The target is a bacterial SnoaL-like domain-containing protein.

Target sequence: MSDKNKAILEEANAAIAEGNNEGFLSCCTDDTEWMFVGDKTLKGKEAVRQYMAMTYIEPPKFMVSNLIAEGNFVTALGDITMKDEDGKAAHYSYCDIWRFRDGKIVELRAFVIKT

Starting nanobody, numbered sequentially rather than by an antibody scheme: DVQLVESGGGLVQPGGSLRLSCAASGFTLSRLNAGWFRQAPGKEREFIGAIDSGSGYTFYAVSVKGRFTISRDNSKNTLYLQMNSLRPEDTAVYYCAASRLPRIAGGPGFFYWGQGTLVTVSS

The two are predicted to dock like this:
Amino acid sequence: MSDKNKAILEEANAAIAEGNNEGFLSCCTDDTEWMFVGDKTLKGKEAVRQYMAMTYIEPPKFMVSNLIAEGNFVTALGDITMKDEDGKAAHYSYCDIWRFRDGKIVELRAFVIKT
Amino acid sequence: DVQLVESGGGLVQPGGSLRLSCAASGFTLSRLNAGWFRQAPGKEREFIGAIDSGSGYTFYAVSVKGRFTISRDNSKNTLYLQMNSLRPEDTAVYYCAASRLPRIAGGPGFFYWGQGTLVTVSS
């Protein structure tokens, strides 16, 4: 049921917001992939772990506007404040498409646009 | 040219201390998130801790929290790892890393890595 996958994503996001990257990773498969569209794909849980360790030193501030679930997918729309290429805080709008398999996150396809 | 050069590794007895240095050249270290990783023989690379480029907030892996301290000297463009109360399980090659953020999913230059410095903790 797609409501289960929404709840799993909400739990995983709450872990990130608390600075608990391993809590998020426990919701992922070992072969999970983060695909930043227009850029690079992080392949495997270890690649995602290293990215989170060096990126989310301070827990990110993000707001989820909508969660849309169908089948094995949950799409999250929202906003996040992150550092830009110059290291300055900047606003981004995002569309994150999460794919699930047996209650675990197997894939993120992320569209992240500076606003 | 961008370089990170670690130094200060060596042999130390259990309970001892070492301070590792990572000198950066070709970029301003304080503009990037920077941190330390280690890899013991036959094991996956392990995150140790990192310092945020803007805020200076530090974060540590549970295995080293309270024993290891990360600091940065901007005037010397250098990152430090102070390691106290060392244990045999801290034996590893220690790597300095810096990250070009925040789009993050950057290209081949996403992480800059040093060559590593060996720390051996043995009685």
């Amino acid at each position: 049921m797609s409501d289960k996958n929404k709840a799993i994503l909400e739990e995983a996001n709450a872990a990130i917001a608390e600075g608990n990257n391993e809590g998020f990773l426990s919701c992922c498969t070992d072969d999970t992939e983060w695909m930043f569209v227009g850029d690079k794909t992080l392949k495997g849980k270890e690649a995602v772990r290293q990215y989170m360790a060096m990126t989310y030193i301070e827990p990110p501030k993000f707001m989820v506007s909508n969660l849309i679930a169908e089948g094995n997918f949950v799409t999250a729309l929202g906003d996040i404040t992150m550092k830009d290429e110059d290291g300055k805080a900047a606003h981004y709008s995002y569309c994150d498409i999460w794919r699930f398999r047996d209650g675990k996150i197997v894939e993120l396809r992320a569209f992240v646009i500076k606003t | 040219d961008v370089q990170l050069v670690e130094s200060g590794g060596g042999l130390v007895q259990p309970g001892g201390s070492l301070r590792l240095s990572c000198a950066a050249s070709g970029f301003t270290l304080s503009r990037l998130n920077a941190g330390w990783f280690r890899q013991a023989p036959g094991k996956e690379r392990e995150f140790i801790g990192a310092i945020d480029s803007g805020s200076g907030y530090t974060f540590y892996a549970v295995s080293v929290k309270g024993r290891f301290t990360i600091s940065r000297d901007n005037s010397k463009n250098t990152l430090y790892l102070q390691m106290n109360s060392l244990r045999p399980e801290d034996t590893a090659v220690y790597y300095c890393a810096a990250s070009r953020l925040p789009r993050i999913a950057g290209g081949p230059g996403f992480f800059y890595w040093g060559q590593g410095t060996l720390v051996t903790v043995s009685s």

All structures and outcomes here were predicted by computer, and real binding may differ.

Relative to the starting design, phenylalanine in place of Arg103 in CDR3 made the nanobody a far poorer predicted binder. The arginine had only grazed the target's Glu85 and Val112, yet the mutant could not be placed reliably. Such light contacts do not explain so large a loss, and the starting design remained the template.

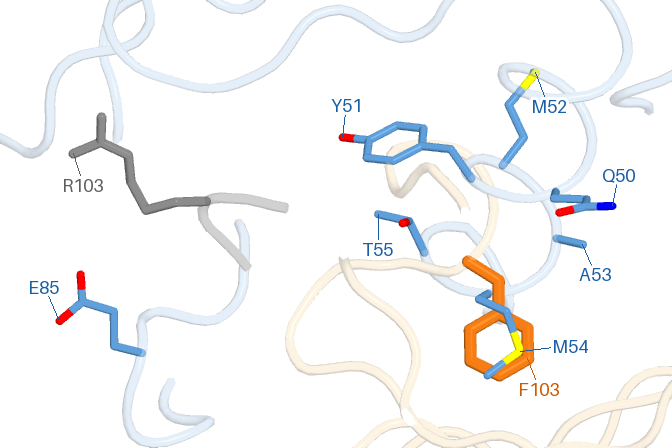
Phenylalanine (orange) in place of Arg103 (gray), overlaid on the earlier pose, with target residues including Met54 and Glu85 in blue. Each close-up shows one of several predicted models, with close polar atoms joined by dashes; only those that persist from model to model count as bonds in the text.

With leucine in place of Ile51 and valine in place of Tyr57, both in CDR2, the predicted outcome against the template was a loss. Ile51 had brushed the target's Ile57, while the tyrosine had rested against that residue and Glu58. The mutant had no dependable pose, and neither swap could be blamed alone.

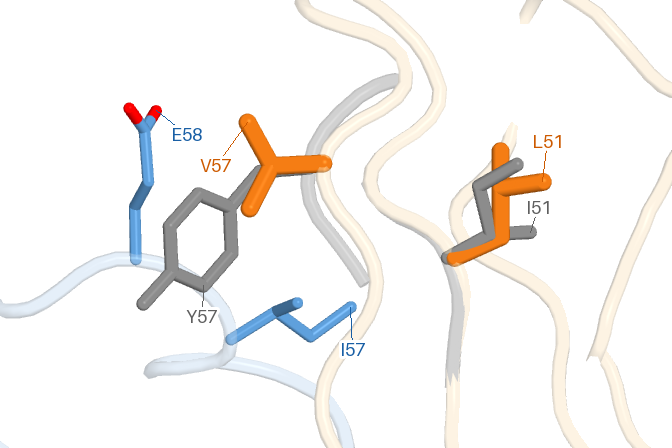
Leucine and valine in place of Ile51 and Tyr57, overlaid on the earlier pose beside target Ile57 and Glu58.

Next to the template, the mutant with lysine in place of Ile104 in CDR3 was predicted to bind better. The isoleucine had lacked a steady partner, whereas the lysine lay against the target's Glu85, where a positive charge is plausibly welcome. Binder Pro102 and Arg103 also settled against target Phe36 and Val112, respectively, and the backbone of binder Gly107 hydrogen-bonded to target Lys40. This mutant became the template.

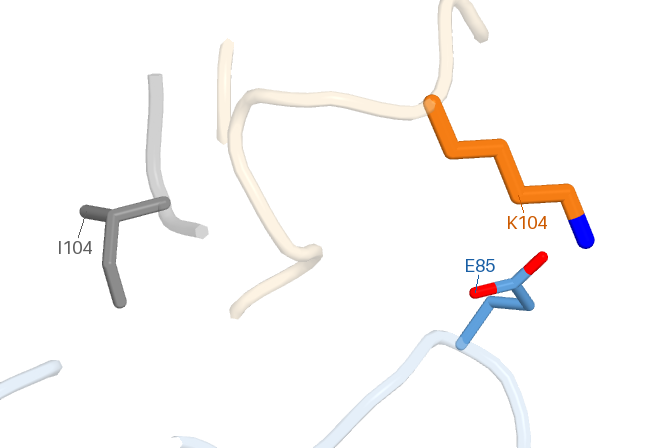
Lysine in place of Ile104 beside target Glu85, with the old binder overlaid on the new pose.

Glycine in place of Ala50 in CDR2, together with phenylalanine in place of Arg100 in CDR3, made a far poorer predicted binder than the template. Ala50 had touched the target's Ile57, and Arg100 had formed a salt bridge with its Asp39. No reliable pose emerged; removing either the methyl group or the charge could have been responsible.

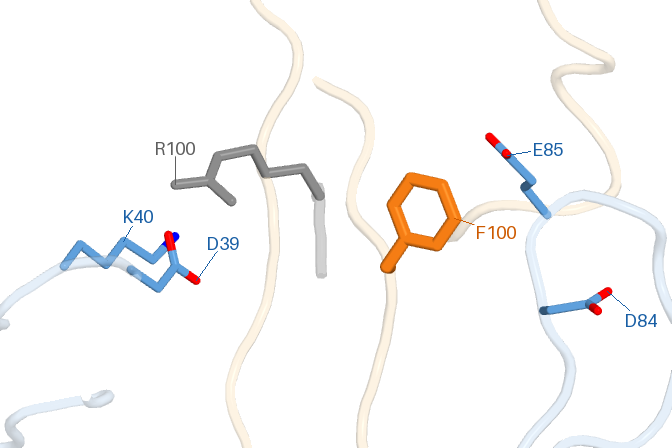
Phenylalanine in place of Arg100, with target Asp39, Lys40, Asp84 and Glu85.

For threonine in place of Ala105 and aspartate in place of Gly109, both in CDR3, the computed outcome was a large gain over the template. Ala105 had skimmed the target's Asp39, and threonine found no lasting contact. Aspartate turned a glancing contact with target Lys40 into close packing and a salt bridge, while binder Asn33 gained a hydrogen bond to target Lys83. The charge pair seemed the likelier cause, although this mutant could not separate the swaps. Both were carried forward.

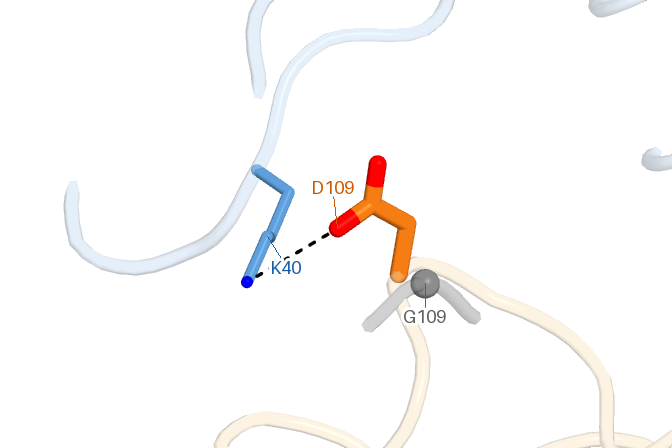
Aspartate in place of Gly109, with target Lys40.

Next to this new template, the mutant with leucine in place of Ser99 in CDR3 was expected to bind better. Serine had scarcely reached the target's Met54, but leucine nestled against Tyr51 and Thr55 on the same helix, and binder Leu101 gained contact with target Gly87. The larger, nonpolar side chain probably filled space that serine left open. Leu99 joined the template.

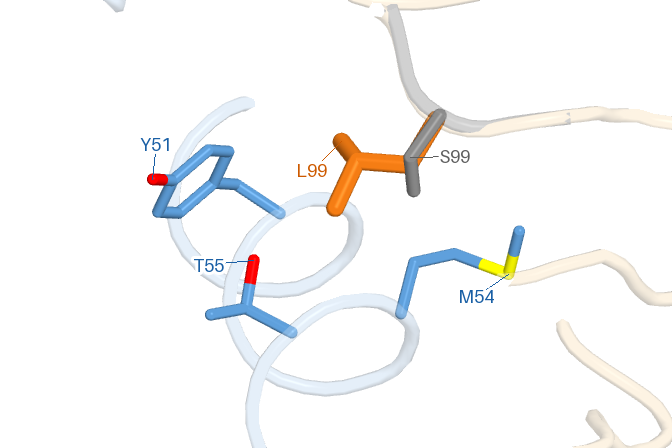
Leucine in place of Ser99, with target Tyr51, Met54 and Thr55.

Relative to the template, glutamine in place of Asp52 in CDR2 made a poorer predicted binder. Both side chains touched the target's Ile57, but hydrogen bonds from binder Ser53 to target Lys83 and from binder Arg31 to the target's Asp86 backbone disappeared. Asp52 had paired with Lys83 in the starting design, so its charge may have helped organize this region.

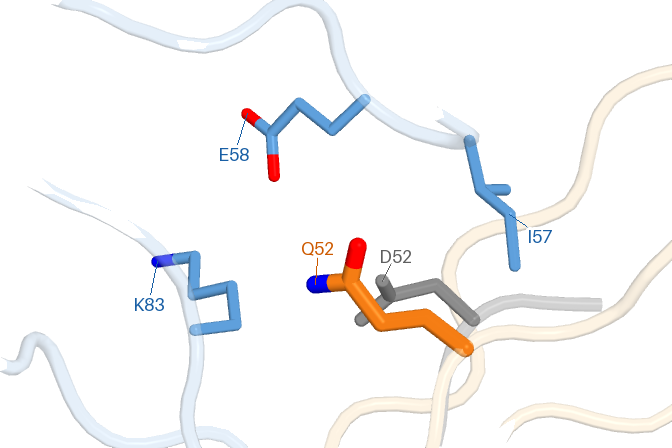
Glutamine in place of Asp52, with target Ile57, Glu58 and Lys83.

The predicted outcome for valine in place of Tyr57, this time alone, was a wash, and the template kept its tyrosine. Valine gave up the target's Ile57 but still leaned on Glu58, so the ring appeared dispensable. That cast suspicion on Leu51 in the earlier double mutant, although the template had since changed.

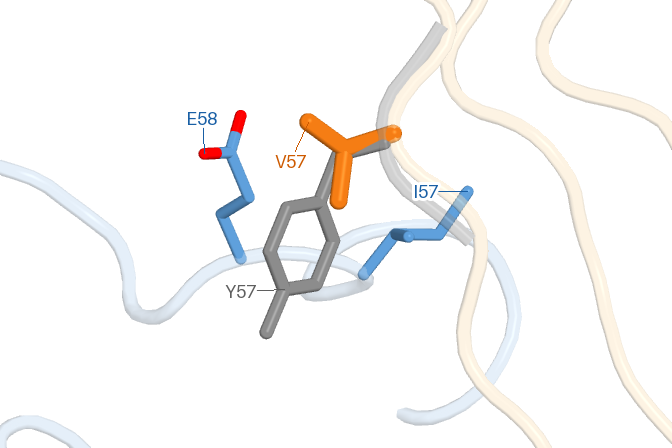
Valine in place of Tyr57, with target Ile57 and Glu58.

The mutant with threonine in place of Asn33 in CDR1 was predicted to bind far worse than the template. Asparagine had hydrogen-bonded to the backbone of the target's Met54 and lain against its Ile57. With threonine, the pose became uncertain, perhaps because the shorter, branched side chain could not reach that backbone.

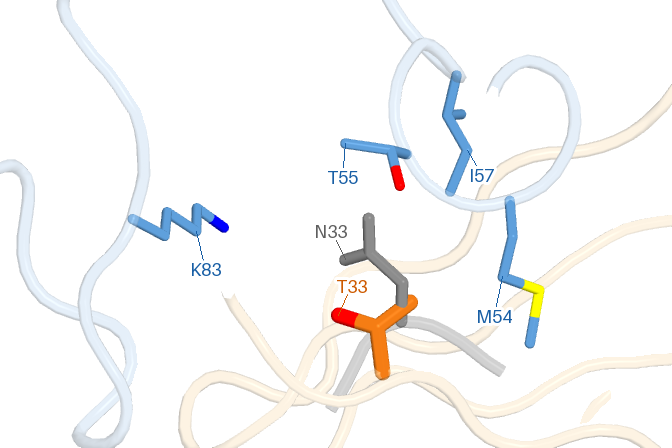
Threonine in place of Asn33, with target Met54, Thr55, Ile57 and Lys83.

Leucine in place of Arg31 in CDR1 made a binder roughly equivalent to the template in the prediction. Arginine's hydrogen bond to the target's Asp86 backbone gave way to a faint contact with its Lys83, suggesting that the bond contributed little. The swap was not kept.

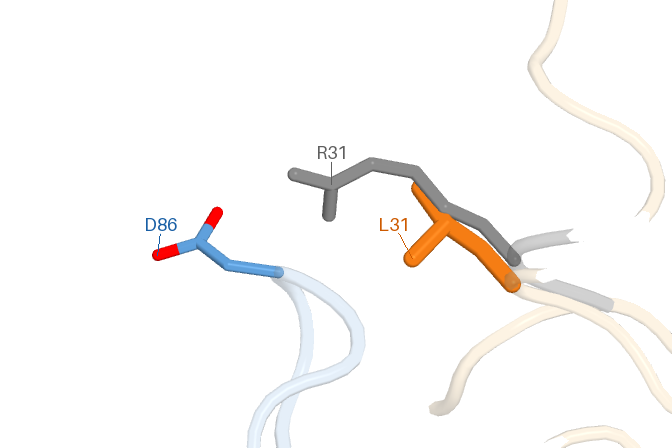
Leucine in place of Arg31, with target Asp86.

For histidine in place of Pro102 in CDR3, the modelled outcome against the template was a loss. Proline had sat against the target's Asp84, whereas histidine met its Asp39 in a shifted pose. Binder Arg31 gained a salt bridge to target Asp86, but binder Arg100 lost its own to Asp39. Proline's rigid ring may have held the loop in a more suitable shape.

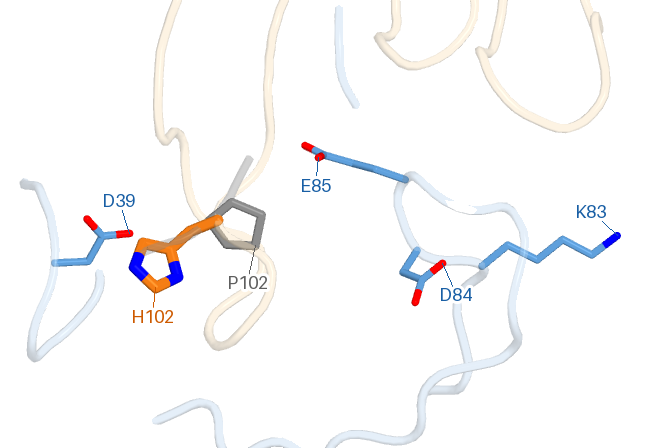
Histidine in place of Pro102, with target Asp39, Lys83, Asp84 and Glu85.

Next to the template, the mutant with glutamine in place of Asp52 and glutamate in place of Phe110 in CDR3 was expected to bind far worse. Phe110 had been seated among the target's Phe36, Lys40, Thr41, Leu42 and Tyr51, and the mutant had no trustworthy pose. A charge in that largely nonpolar patch probably compounded the cost already seen with Gln52.

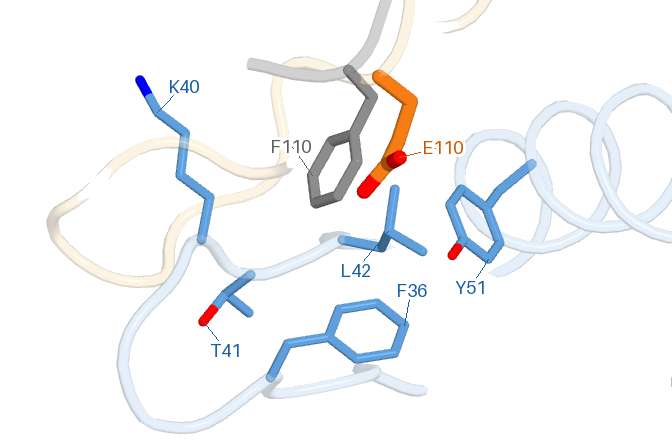
Glutamate in place of Phe110, overlaid on the earlier pose, with target residues including Phe36, Leu42 and Tyr51.

Tyrosine in place of Phe110 made a poorer predicted binder than the template. The ring kept most of its neighbors and added a hydrogen bond to the target's Lys40 backbone. However, binder Asp109 lost its salt bridge to that lysine, and binder Arg100 now lay close to the lysine's like charge. Accommodating the hydroxyl apparently cost more than the new bond repaid.

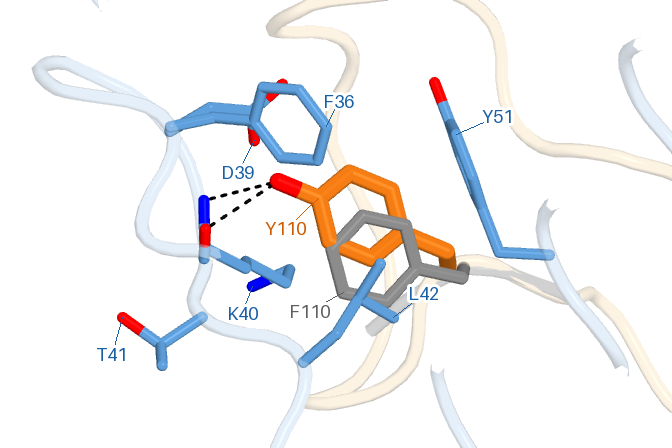
Tyrosine in place of Phe110, with target residues including Phe36, Asp39, Lys40 and Tyr51.

With the template as the comparison, the computed outcome for tryptophan in place of Ala50 was a large loss. Alanine's methyl group had fitted against the target's Ile57, and the mutant could not be positioned with confidence. There was probably no room for a double ring.

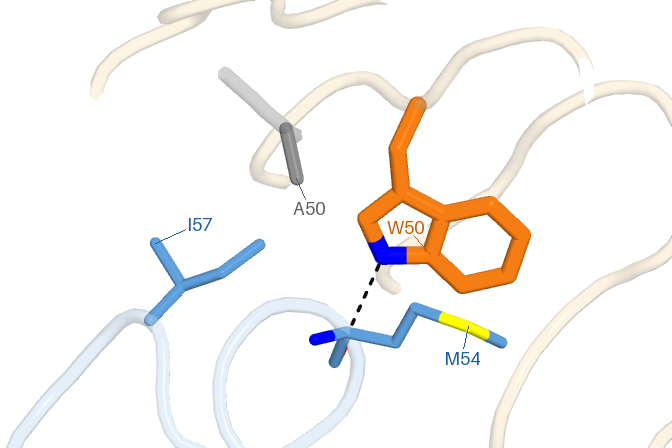
Tryptophan in place of Ala50, with target Met54 and Ile57.

The mutant with arginine in place of Gly35 in CDR1 was predicted to bind far worse than the template. Glycine had sat just within reach of the target's Met54, and arginine left no convincing pose. A long, charged side chain likely crowded the face that received the target's helix.

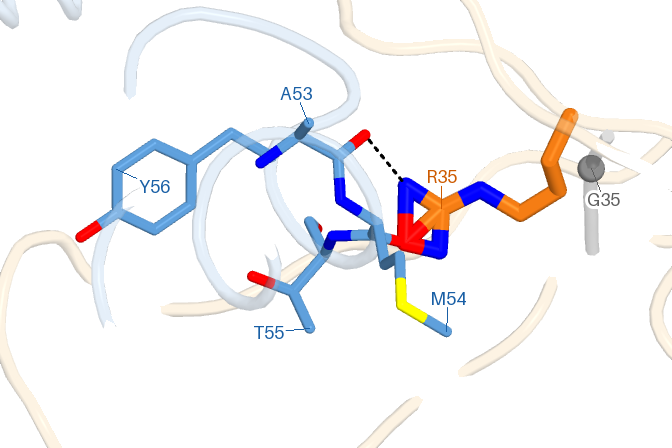
Arginine in place of Gly35, with target Ala53, Met54, Thr55 and Tyr56.

Relative to the template, histidine in place of Tyr57 made an essentially equivalent predicted binder. It gave up the target's Ile57, stayed against Glu58 and added a hydrogen bond to it. As with valine, the position appeared tolerant, and the template was unchanged.

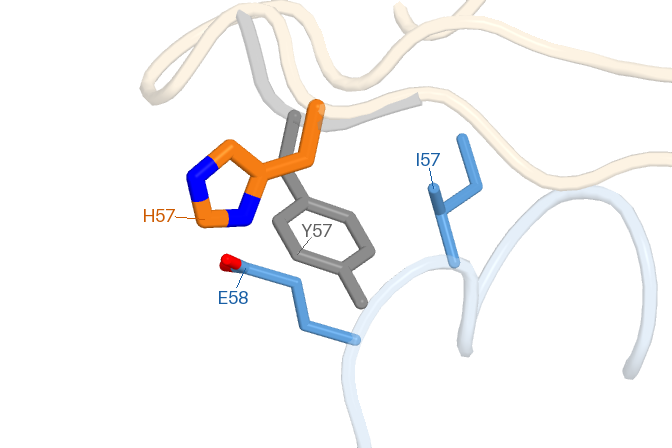
Histidine in place of Tyr57, with target Ile57 and Glu58.

For arginine in place of Lys104 with glutamate in place of Phe110, the predicted outcome was a large loss against the template. Lys104 had no steady partner by this stage, and arginine only brushed the target's Gly38. Glutamate formed a salt bridge with target Lys40 but abandoned Phe36, Thr41 and Tyr51, while binder Arg100 and Asp109 both lost their salt bridges. The missing ring was the likelier cause, though that swap was never tested alone.

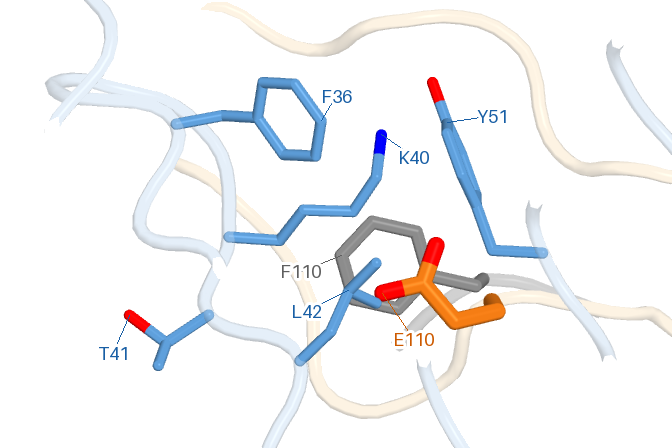
Glutamate in place of Phe110, with target Phe36, Lys40, Thr41, Leu42 and Tyr51.

Next to the template, the mutant with serine in place of Asp52 was expected to bind far worse. Serine still touched the target's Ile57, but binder Phe59, Leu101 and Pro102 came away from target Ile57, Gly87 and Asp84, respectively. Since both a longer and a shorter neutral residue fell short, aspartate's charge or exact shape probably mattered.

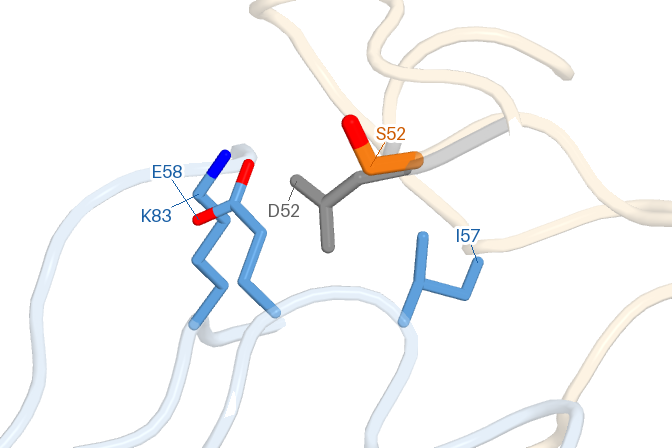
Serine in place of Asp52, with target Ile57, Glu58 and Lys83.

Glycine in place of Asp109 made a far poorer predicted binder than the template. A backbone hydrogen bond replaced the salt bridge to the target's Lys40, while binder Arg100 and Leu99 lost their respective holds on target Asp39 and Tyr51. Because Thr105 stayed, this reversal isolated the aspartate and supported it as the main source of the earlier joint gain.

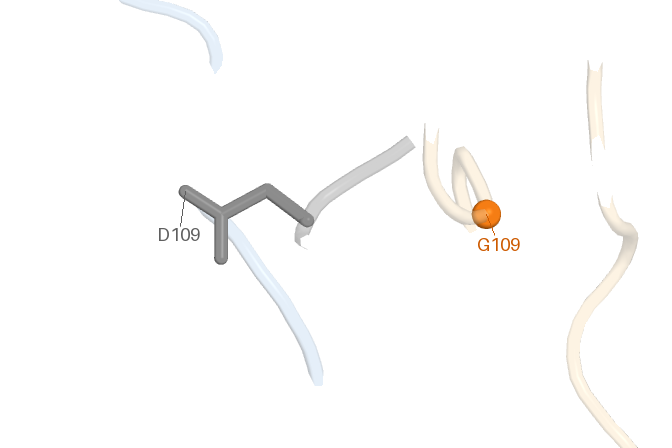
Glycine in place of Asp109, with the old binder overlaid on the new pose.

The best design overall carried Leu99, Lys104, Thr105 and Asp109. It had a confidently modelled interface and was predicted to bind far better than the starting nanobody.

Its sequence: DVQLVESGGGLVQPGGSLRLSCAASGFTLSRLNAGWFRQAPGKEREFIGAIDSGSGYTFYAVSVKGRFTISRDNSKNTLYLQMNSLRPEDTAVYYCAALRLPRKTGGPDFFYWGQGTLVTVSS

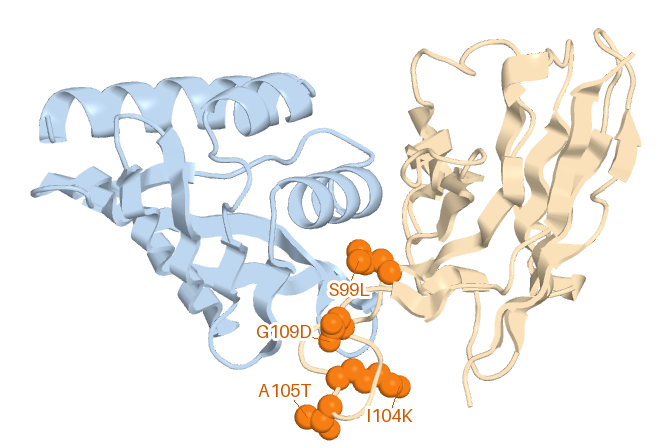
The final complex, with the target in pale blue, the binder in pale orange and side chains that differ from the start as orange spheres.

Against this target, the predictions favored a CDR3 that combined nonpolar packing with matched charges. That meant phenylalanine at 110 against the target's Phe36, Leu42 and Tyr51, leucine at 99 against its helix, and Asp109 and Arg100 paired with its Lys40 and Asp39. They also preferred Pro102, Arg103 and Lys104 in that loop, although the lysine kept no steady contact in the final complex. In the other CDRs, they favored Asn33 for its bond to the target's Met54 backbone, aspartate at 52, and small residues at 35 and 50, facing target Met54 and Ile57. Binder positions 31 and 57 tolerated the single swaps tried. The predictions weighed against bulk at 35 or 50, a hydroxyl or charge at 110, and removal of the acidic side chains at 52 or 109.